# Side-chain changes in a minibinder against 2-C-methyl-D-erythritol 2,4-cyclodiphosphate synthase

The target was 2-C-methyl-D-erythritol 2,4-cyclodiphosphate synthase from Mycoplasmatota.

Target sequence: MIRIGHSTDIHRLEEGNKLIIGGVRVPHYKGSVGHSDGDCLLHTVCESLIGALSLGDLGKLFPDTSEEFKGIDSSLLVRKVMIEVKRRGYRIVNIDSTVFLQTPKLANYIEEMRRNIALLLDIDIEFVSVKATTSERVGMVGREEAIQTESVVLVTND

Starting minibinder: MKNLDYKTYKFKGTREEVIKKAEKKIEELLKKYKISEKDKIKDYPSPNGPGPEYDNEDDIYLVRVLYKIKENEYEVKLAVFKD

In silico complex, binder last:
Amino acid sequence: MIRIGHSTDIHRLEEGNKLIIGGVRVPHYKGSVGHSDGDCLLHTVCESLIGALSLGDLGKLFPDTSEEFKGIDSSLLVRKVMIEVKRRGYRIVNIDSTVFLQTPKLANYIEEMRRNIALLLDIDIEFVSVKATTSERVGMVGREEAIQTESVVLVTND
Amino acid sequence: MKNLDYKTYKFKGTREEVIKKAEKKIEELLKKYKISEKDKIKDYPSPNGPGPEYDNEDDIYLVRVLYKIKENEYEVKLAVFKD
Repeated sequence: MIRIGHSTDIHRLEEGNKLIIGGVRVPHYKGSVGHSDGDCLLHTVCESLIGALSLGDLGKLFPDTSEEFKGIDSSLLVRKVMIEVKRRGYRIVNIDSTVFLQTPKLANYIEEMRRNIALLLDIDIEFVSVKATTSERVGMVGREEAIQTESVVLVTND
Repeated sequence: MKNLDYKTYKFKGTREEVIKKAEKKIEELLKKYKISEKDKIKDYPSPNGPGPEYDNEDDIYLVRVLYKIKENEYEVKLAVFKD
């Protein structure tokens, strides 16, 4: 059987916060506001897996994300969900992610993001795609008010 | 689900040395949450993965991540969850 999971998420950007994307600290004067470590990409990676298993969303699975999970590394949430993926007899075929961010440019960080995700999902880096794009200076991403990410994952139990 | 604990450590050493140092911190959490070595996930999928993780009969989970900061310096993060 083949299953698909999908997630999109948006984090507000504010000065003085760290910008962490796919486990990579990206130097920038703004960073994500949110629960956990604010890693918007890993949140959609995690939530796409939750979706592929029909387990709802990140908030439903981790209901204490406001206070008890404040500052927690998003990769630990991915690892917890991966235990469930494997317990259900699934393996990850591939994942395709997009990061919508006006500034800074992410090209030099993409390979490290791919390596981090591949390690977290127990797959070869060949099966991990991460793309960065702007919104052409339009909307909340174009005004540098937010980062948006999107992830699609394919899993199989054959 | 609840997060029962969350620890962050910085260790100096090779990856192998850091994994051994992290094992001591994992043992402390295992004792605190009454998780035994029998609950170790045995089919760990990657020799380069985050290392031993645990899932006991009471749905208490110990997970970890290991990041390289620079040559011979790593950050290890540990979390304990209960479903």

All structures and binding effects described here were computed, and experiments might show something different.

## The binder's N-terminal end

Step 1 made the mutations M1F and Y67L in the starting binder, the first template. M1 had rested against target F62 and K80, while Y67, on strand 3, had hydrogen-bonded to target D73 and S75. Predicted affinity decreased, and the template was kept. F1 retained only the F62 contact, and L67 merely grazed the target. Leucine has no hydroxyl to make those hydrogen bonds, a plausible cost, although either mutation could have been responsible.

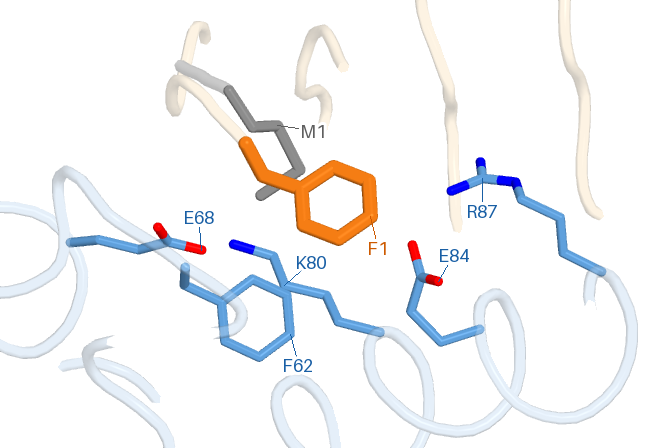
M1F near target F62 and K80, with the old binder overlaid on the new pose, the old side chain in gray, the new one in orange and target residues in blue. Only one of the repeated predictions is pictured each time, with dashes for its possible hydrogen bonds; the text counts only contacts that most of the models share.

Step 2 introduced N3L on strand 1, where the asparagine had touched only target F69. The modelled interaction got stronger, and this variant became the template. L3 lay against target E68, F69 and I72, and its backbone hydrogen-bonded to E68. A leucine probably suited the nonpolar surface of F69 and I72 better than a polar amide did.

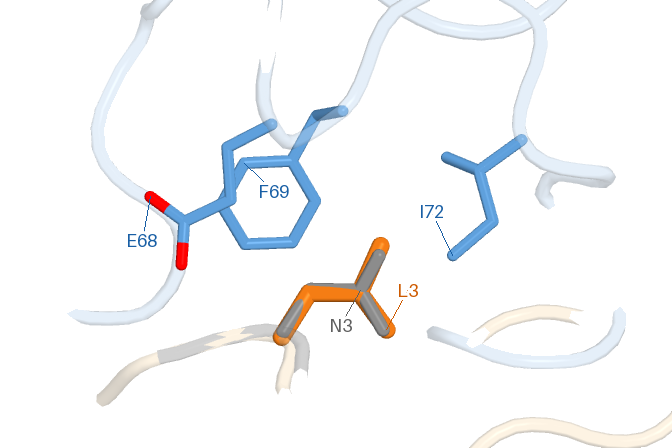
N3L beside target E68, F69 and I72.

## Around target D73 and R79

Step 3 combined E53R with Y67M. Binder E53, in a loop, had formed a salt bridge with target R79, and Y67 had bonded to target D73 and S75. Predicted affinity fell sharply, so neither mutation was kept. The variant could not be placed reliably on the target. Arginine would have faced a like charge, and methionine could not have replaced the tyrosine hydroxyl, so both may have hurt.

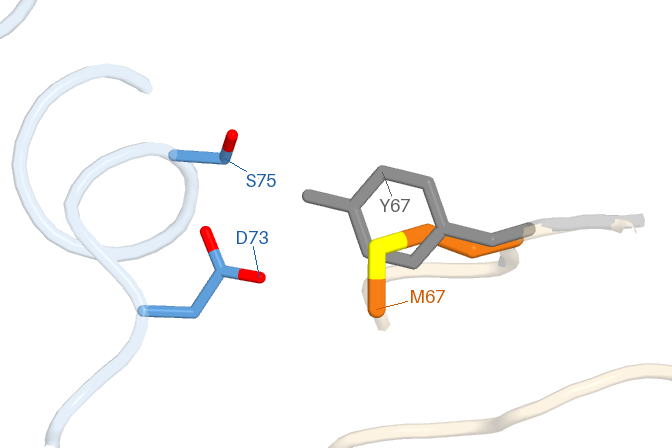
Y67M near target D73 and S75, with the variant overlaid on the earlier pose.

In step 4 the mutations were Y6K and P50V. On strand 1, Y6 had covered target I72 and L76 and hydrogen-bonded to the backbone of D73; the loop residue P50 had met target R79, L119 and L120. The result was a weaker modelled interaction, and the template stayed. Of those partners, K6 kept only I72 and V50 only R79, while binder Y67 lost its hold on target D73. Reduced coverage of the target's leucines at either site was a likely cause.

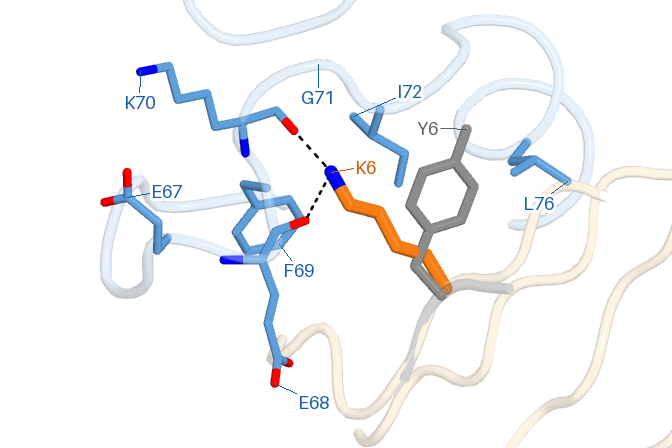
Y6K with target F69, G71, I72 and L76.

Step 5 placed aromatic residues at two loop positions, through K42W and E53Y. Binder K42 had paired with target D122 while lying near the like charges of R79 and K86, and E53 had paired with target R79. The modelled interaction got much weaker, and the pair was dropped. No dependable bound structure emerged. Any relief from repulsion was perhaps outweighed by removing the salt bridges or by adding bulky rings.

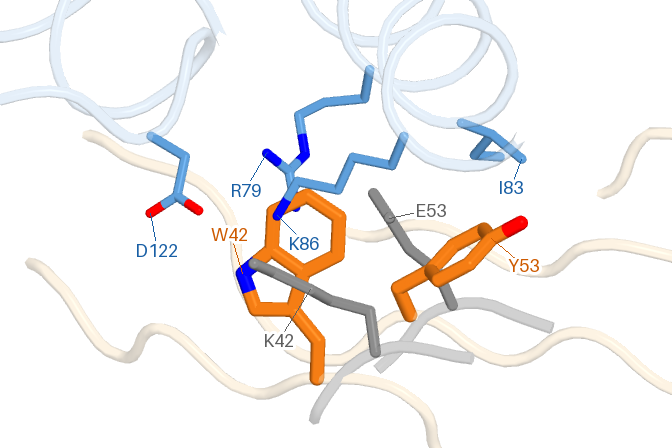
K42W and E53Y among target R79, I83, K86 and D122.

## The binder's C-terminal end and target K80

Step 6 tested L3F with D83A. Binder L3 had contacted target E68, F69 and I72, and the terminal D83 had made a salt bridge with target K80, close to the acidic E84. Predicted affinity decreased greatly, leaving the template unchanged. The binding geometry was too uncertain to assign contacts. Alanine could not have paired with K80, and phenylalanine may have fitted poorly where leucine had sat.

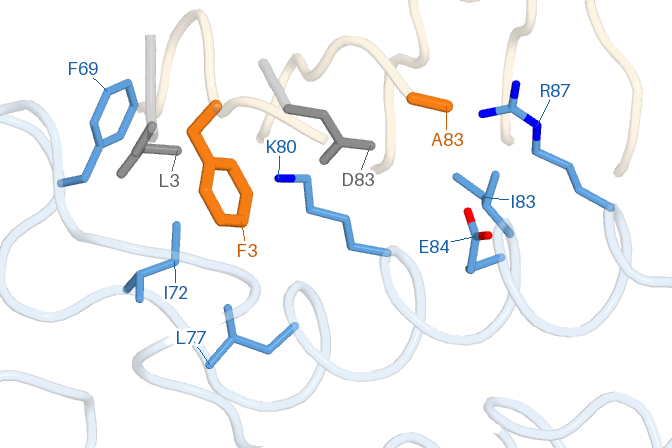
L3F and D83A with target F69, I72, K80 and E84.

Y6V and D83H made up step 7. They replaced the binder tyrosine that lay on target I72 and L76 and the aspartate that paired with target K80. A large drop in predicted affinity ruled the variant out. Its position on the target was unresolved, but valine was probably too short to reach as tyrosine had, and histidine offered K80 no negative charge.

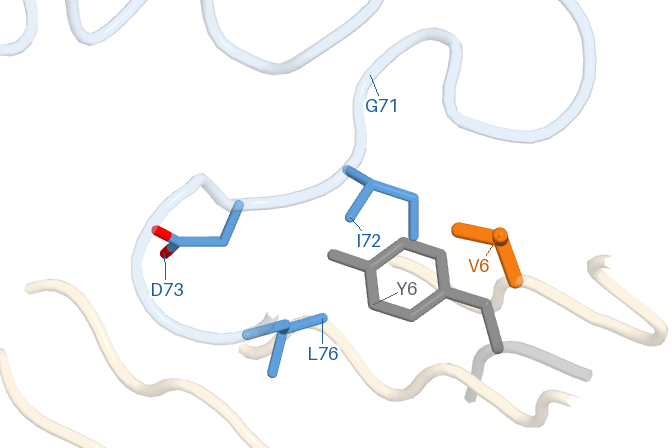
Y6V beside target G71, I72, D73 and L76.

Step 8 joined L3H to F81W. Binder L3 had leaned on target E68, F69 and I72, and F81, on strand 4, had nestled among target F62, I72, L77 and K80. The modelled interaction weakened severely, and both mutations were discarded. With no trustworthy complex to inspect, the cause could only be inferred: histidine brought polarity to a largely nonpolar patch, and tryptophan may have been too large for its site.

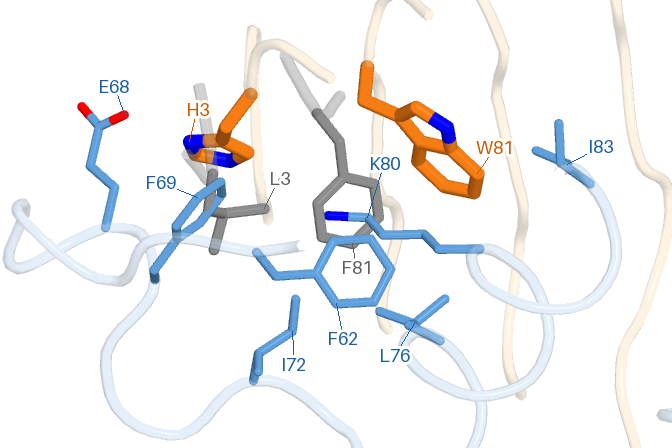
F81W and L3H with target F62, F69, I72 and K80.

Step 9 brought A79G and D83T. The methyl group of A79, on strand 4, had touched target L76, and D83 had supplied the charge opposite target K80. Predicted affinity was far lower, so the template stood. No bound arrangement could be trusted. Glycine removed the methyl and may have loosened the strand, while neutral threonine could not have preserved the salt bridge.

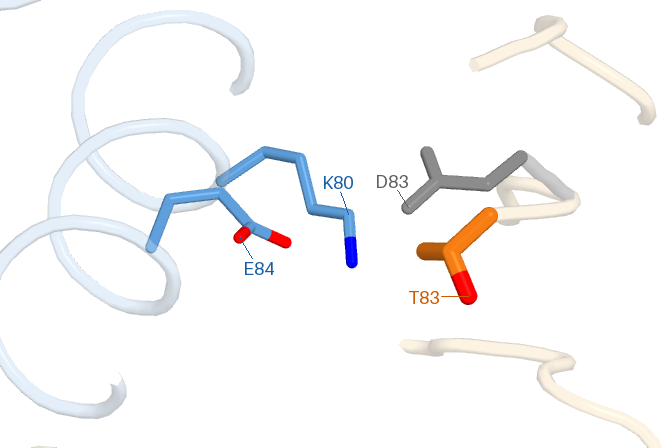
D83T next to target K80 and E84.

Step 10 paired P50V with D83A, altering the binder proline that met target R79, L119 and L120 and the aspartate facing target K80. The modelled interaction became far weaker, and the variant was set aside. Its placement was again uncertain. Every variant lacking D83 had fared very badly, which suggested that the salt bridge mattered, although D83 was never mutated alone.

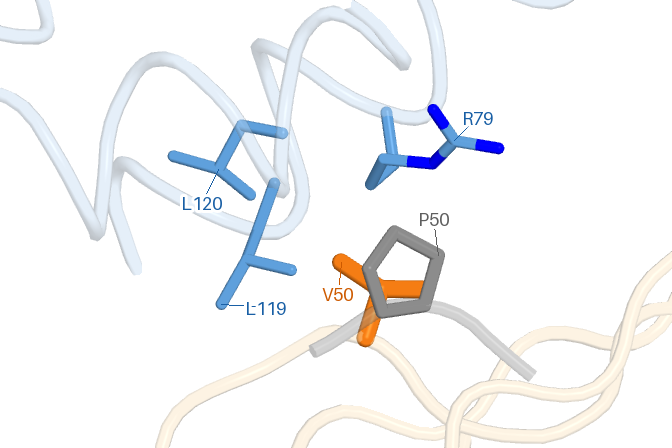
P50V near target R79, L119 and L120.

## Strand 4 and the loop facing target L119

Step 11 introduced S46V in a binder loop and L78F on strand 4. S46 had only brushed target L119, and L78 had made no consistent contact. Predicted affinity increased, and both mutations entered the template. V46 now packed against L119, whereas F78 only skimmed target L76. Binder K42 no longer sat near target K86, and binder Y44 lost a hydrogen bond to target D122. The new nonpolar contact was a plausible source of the gain, but an effect of F78 on the binder's own packing could not be excluded.

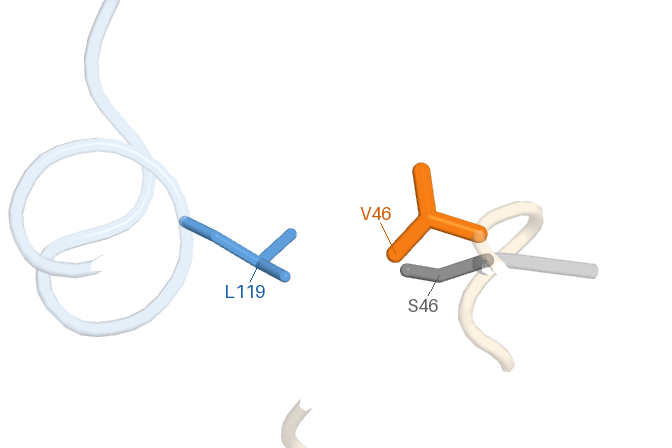
S46V beside target L119, with the old binder overlaid on the new pose.

In step 12, K2S accompanied F81L. Binder K2 had lacked a regular partner, while F81 had contacted target F62, I72, L77 and K80. The modelled interaction got much weaker, and neither change was carried forward. S2 hardly reached the target, and L81 touched target F69 and K80 but none of the ring's other partners. Leucine probably filled this hydrophobic site less completely, though K2S may have contributed.

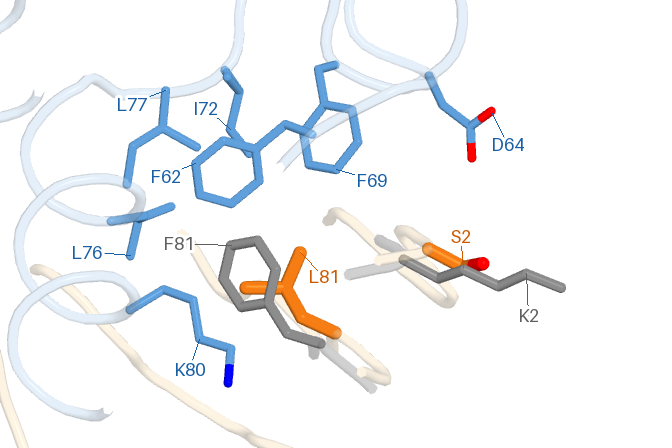
F81L and K2S with target F62, D64, F69, I72, L77 and K80.

Step 13 tried V46M and K77T. Binder V46 had rested on target L119, and K77, on strand 4, had formed a salt bridge with target D73. Predicted affinity dropped steeply, and the template was retained. M46 still met L119, but T77 lost D73 and made only glancing contact with target L76. Binder F81 also lost target L77. The missing charge pair seemed the likelier cause, although the mutations were not separated.

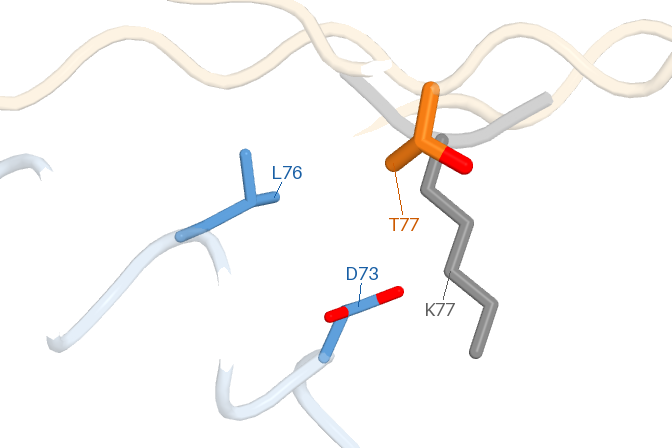
K77T near target D73 and L76.

Step 14 made F81K alone, at the binder position surrounded by target F62, I72, L77 and K80. It caused a large decrease in predicted affinity and was not kept. The complex could not be modelled with confidence. Lysine would have put a charge among nonpolar side chains and beside another lysine. Together with the tryptophan and leucine variants, this suggested a site suited to both the shape and the hydrophobicity of phenylalanine.

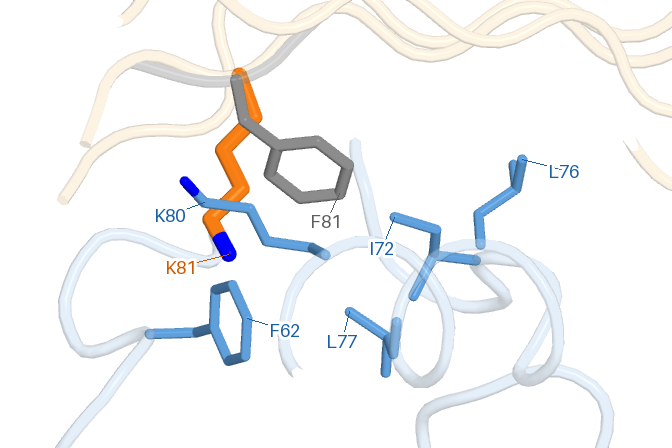
F81K among target F62, I72, L77 and K80, with the variant overlaid on the earlier pose.

## The target helix at I83, E84 and R87

Step 15 combined D55I on strand 2 with R64S on strand 3. D55 had formed a salt bridge with target R87, and R64 had scarcely reached target L76. The modelled interaction strengthened, making this variant the template. I55 packed against R87, while S64 remained marginal. Binder I41 gained contact with target I83, E53 packed against target R79, and Y61 added a hydrogen bond to target E84. Binder M1 lost some packing, and K42 lost its salt bridge to target D122. Closer packing along the helix may have outweighed these losses, but neither mutation could be credited alone.

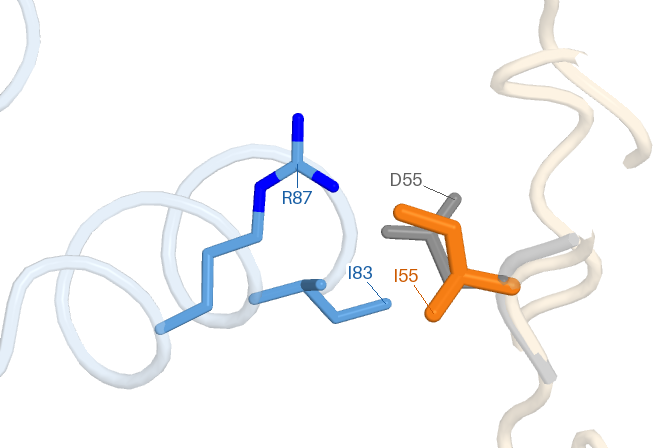
D55I beside target I83 and R87, with the old binder overlaid on the new pose.

Step 16 introduced Y61R on strand 3. The tyrosine had lain across target K80, I83 and E84 and hydrogen-bonded to E84 and R87. Predicted affinity decreased sharply, and the mutation was rejected. No reliable binding mode was found. Although arginine might have paired with E84, it would have lacked the ring's packing surface and probably been repelled by K80 and R87.

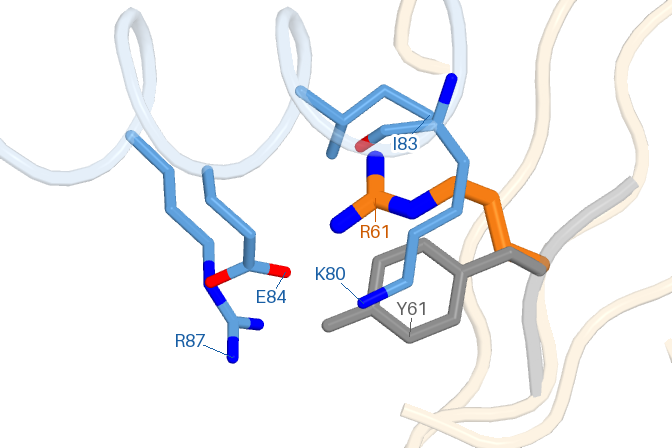
Y61R with target K80, I83, E84 and R87, the variant overlaid on the earlier pose.

## The whole interface

The highest-ranked design was the template from step 15, carrying N3L, S46V, D55I, R64S and L78F. Its predicted affinity was far above that of the start, and its interface was modelled with confidence.

Final sequence: MKLLDYKTYKFKGTREEVIKKAEKKIEELLKKYKISEKDKIKDYPVPNGPGPEYINEDDIYLVSVLYKIKENEYEVKFAVFKD

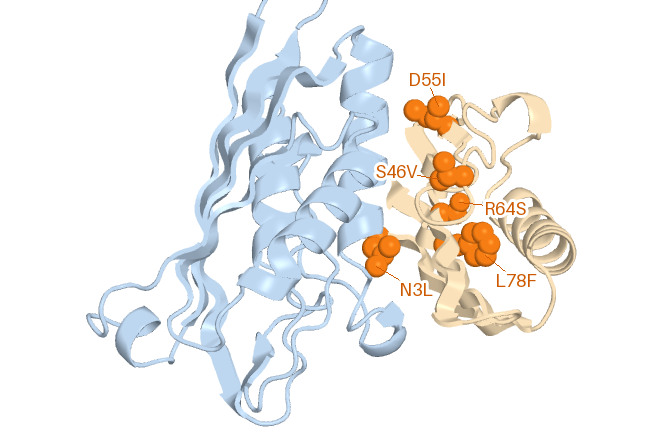
The final complex, with the target in pale blue, the binder in pale orange and side chains that differ from the start as orange spheres.

The predictions favored a binder that covered the target's nonpolar surface around F69, I72, L76 and L77 with well-fitted side chains: leucine at position 3, tyrosine at 6, alanine at 79 and phenylalanine at 81, alongside the unvaried V63 and V65. They also favored tyrosines at 61 and 67, hydrogen-bonding to target E84 and R87 and to target D73 and S75, respectively. Opposite charges flanked this core, with binder E53, K77 and D83 facing target R79, D73 and K80. Branched nonpolar residues at binder positions 46 and 55 were favored in combination with F78 and S64.

The evidence was most direct at binder positions 3, 61 and 81, where single mutations were tested; elsewhere it rested on pairs. The predictions argued against a positive charge at 61 or 81 and, less conclusively, against resizing F81, replacing Y6 or Y67, or giving up the salt bridges at 53, 77 and 83.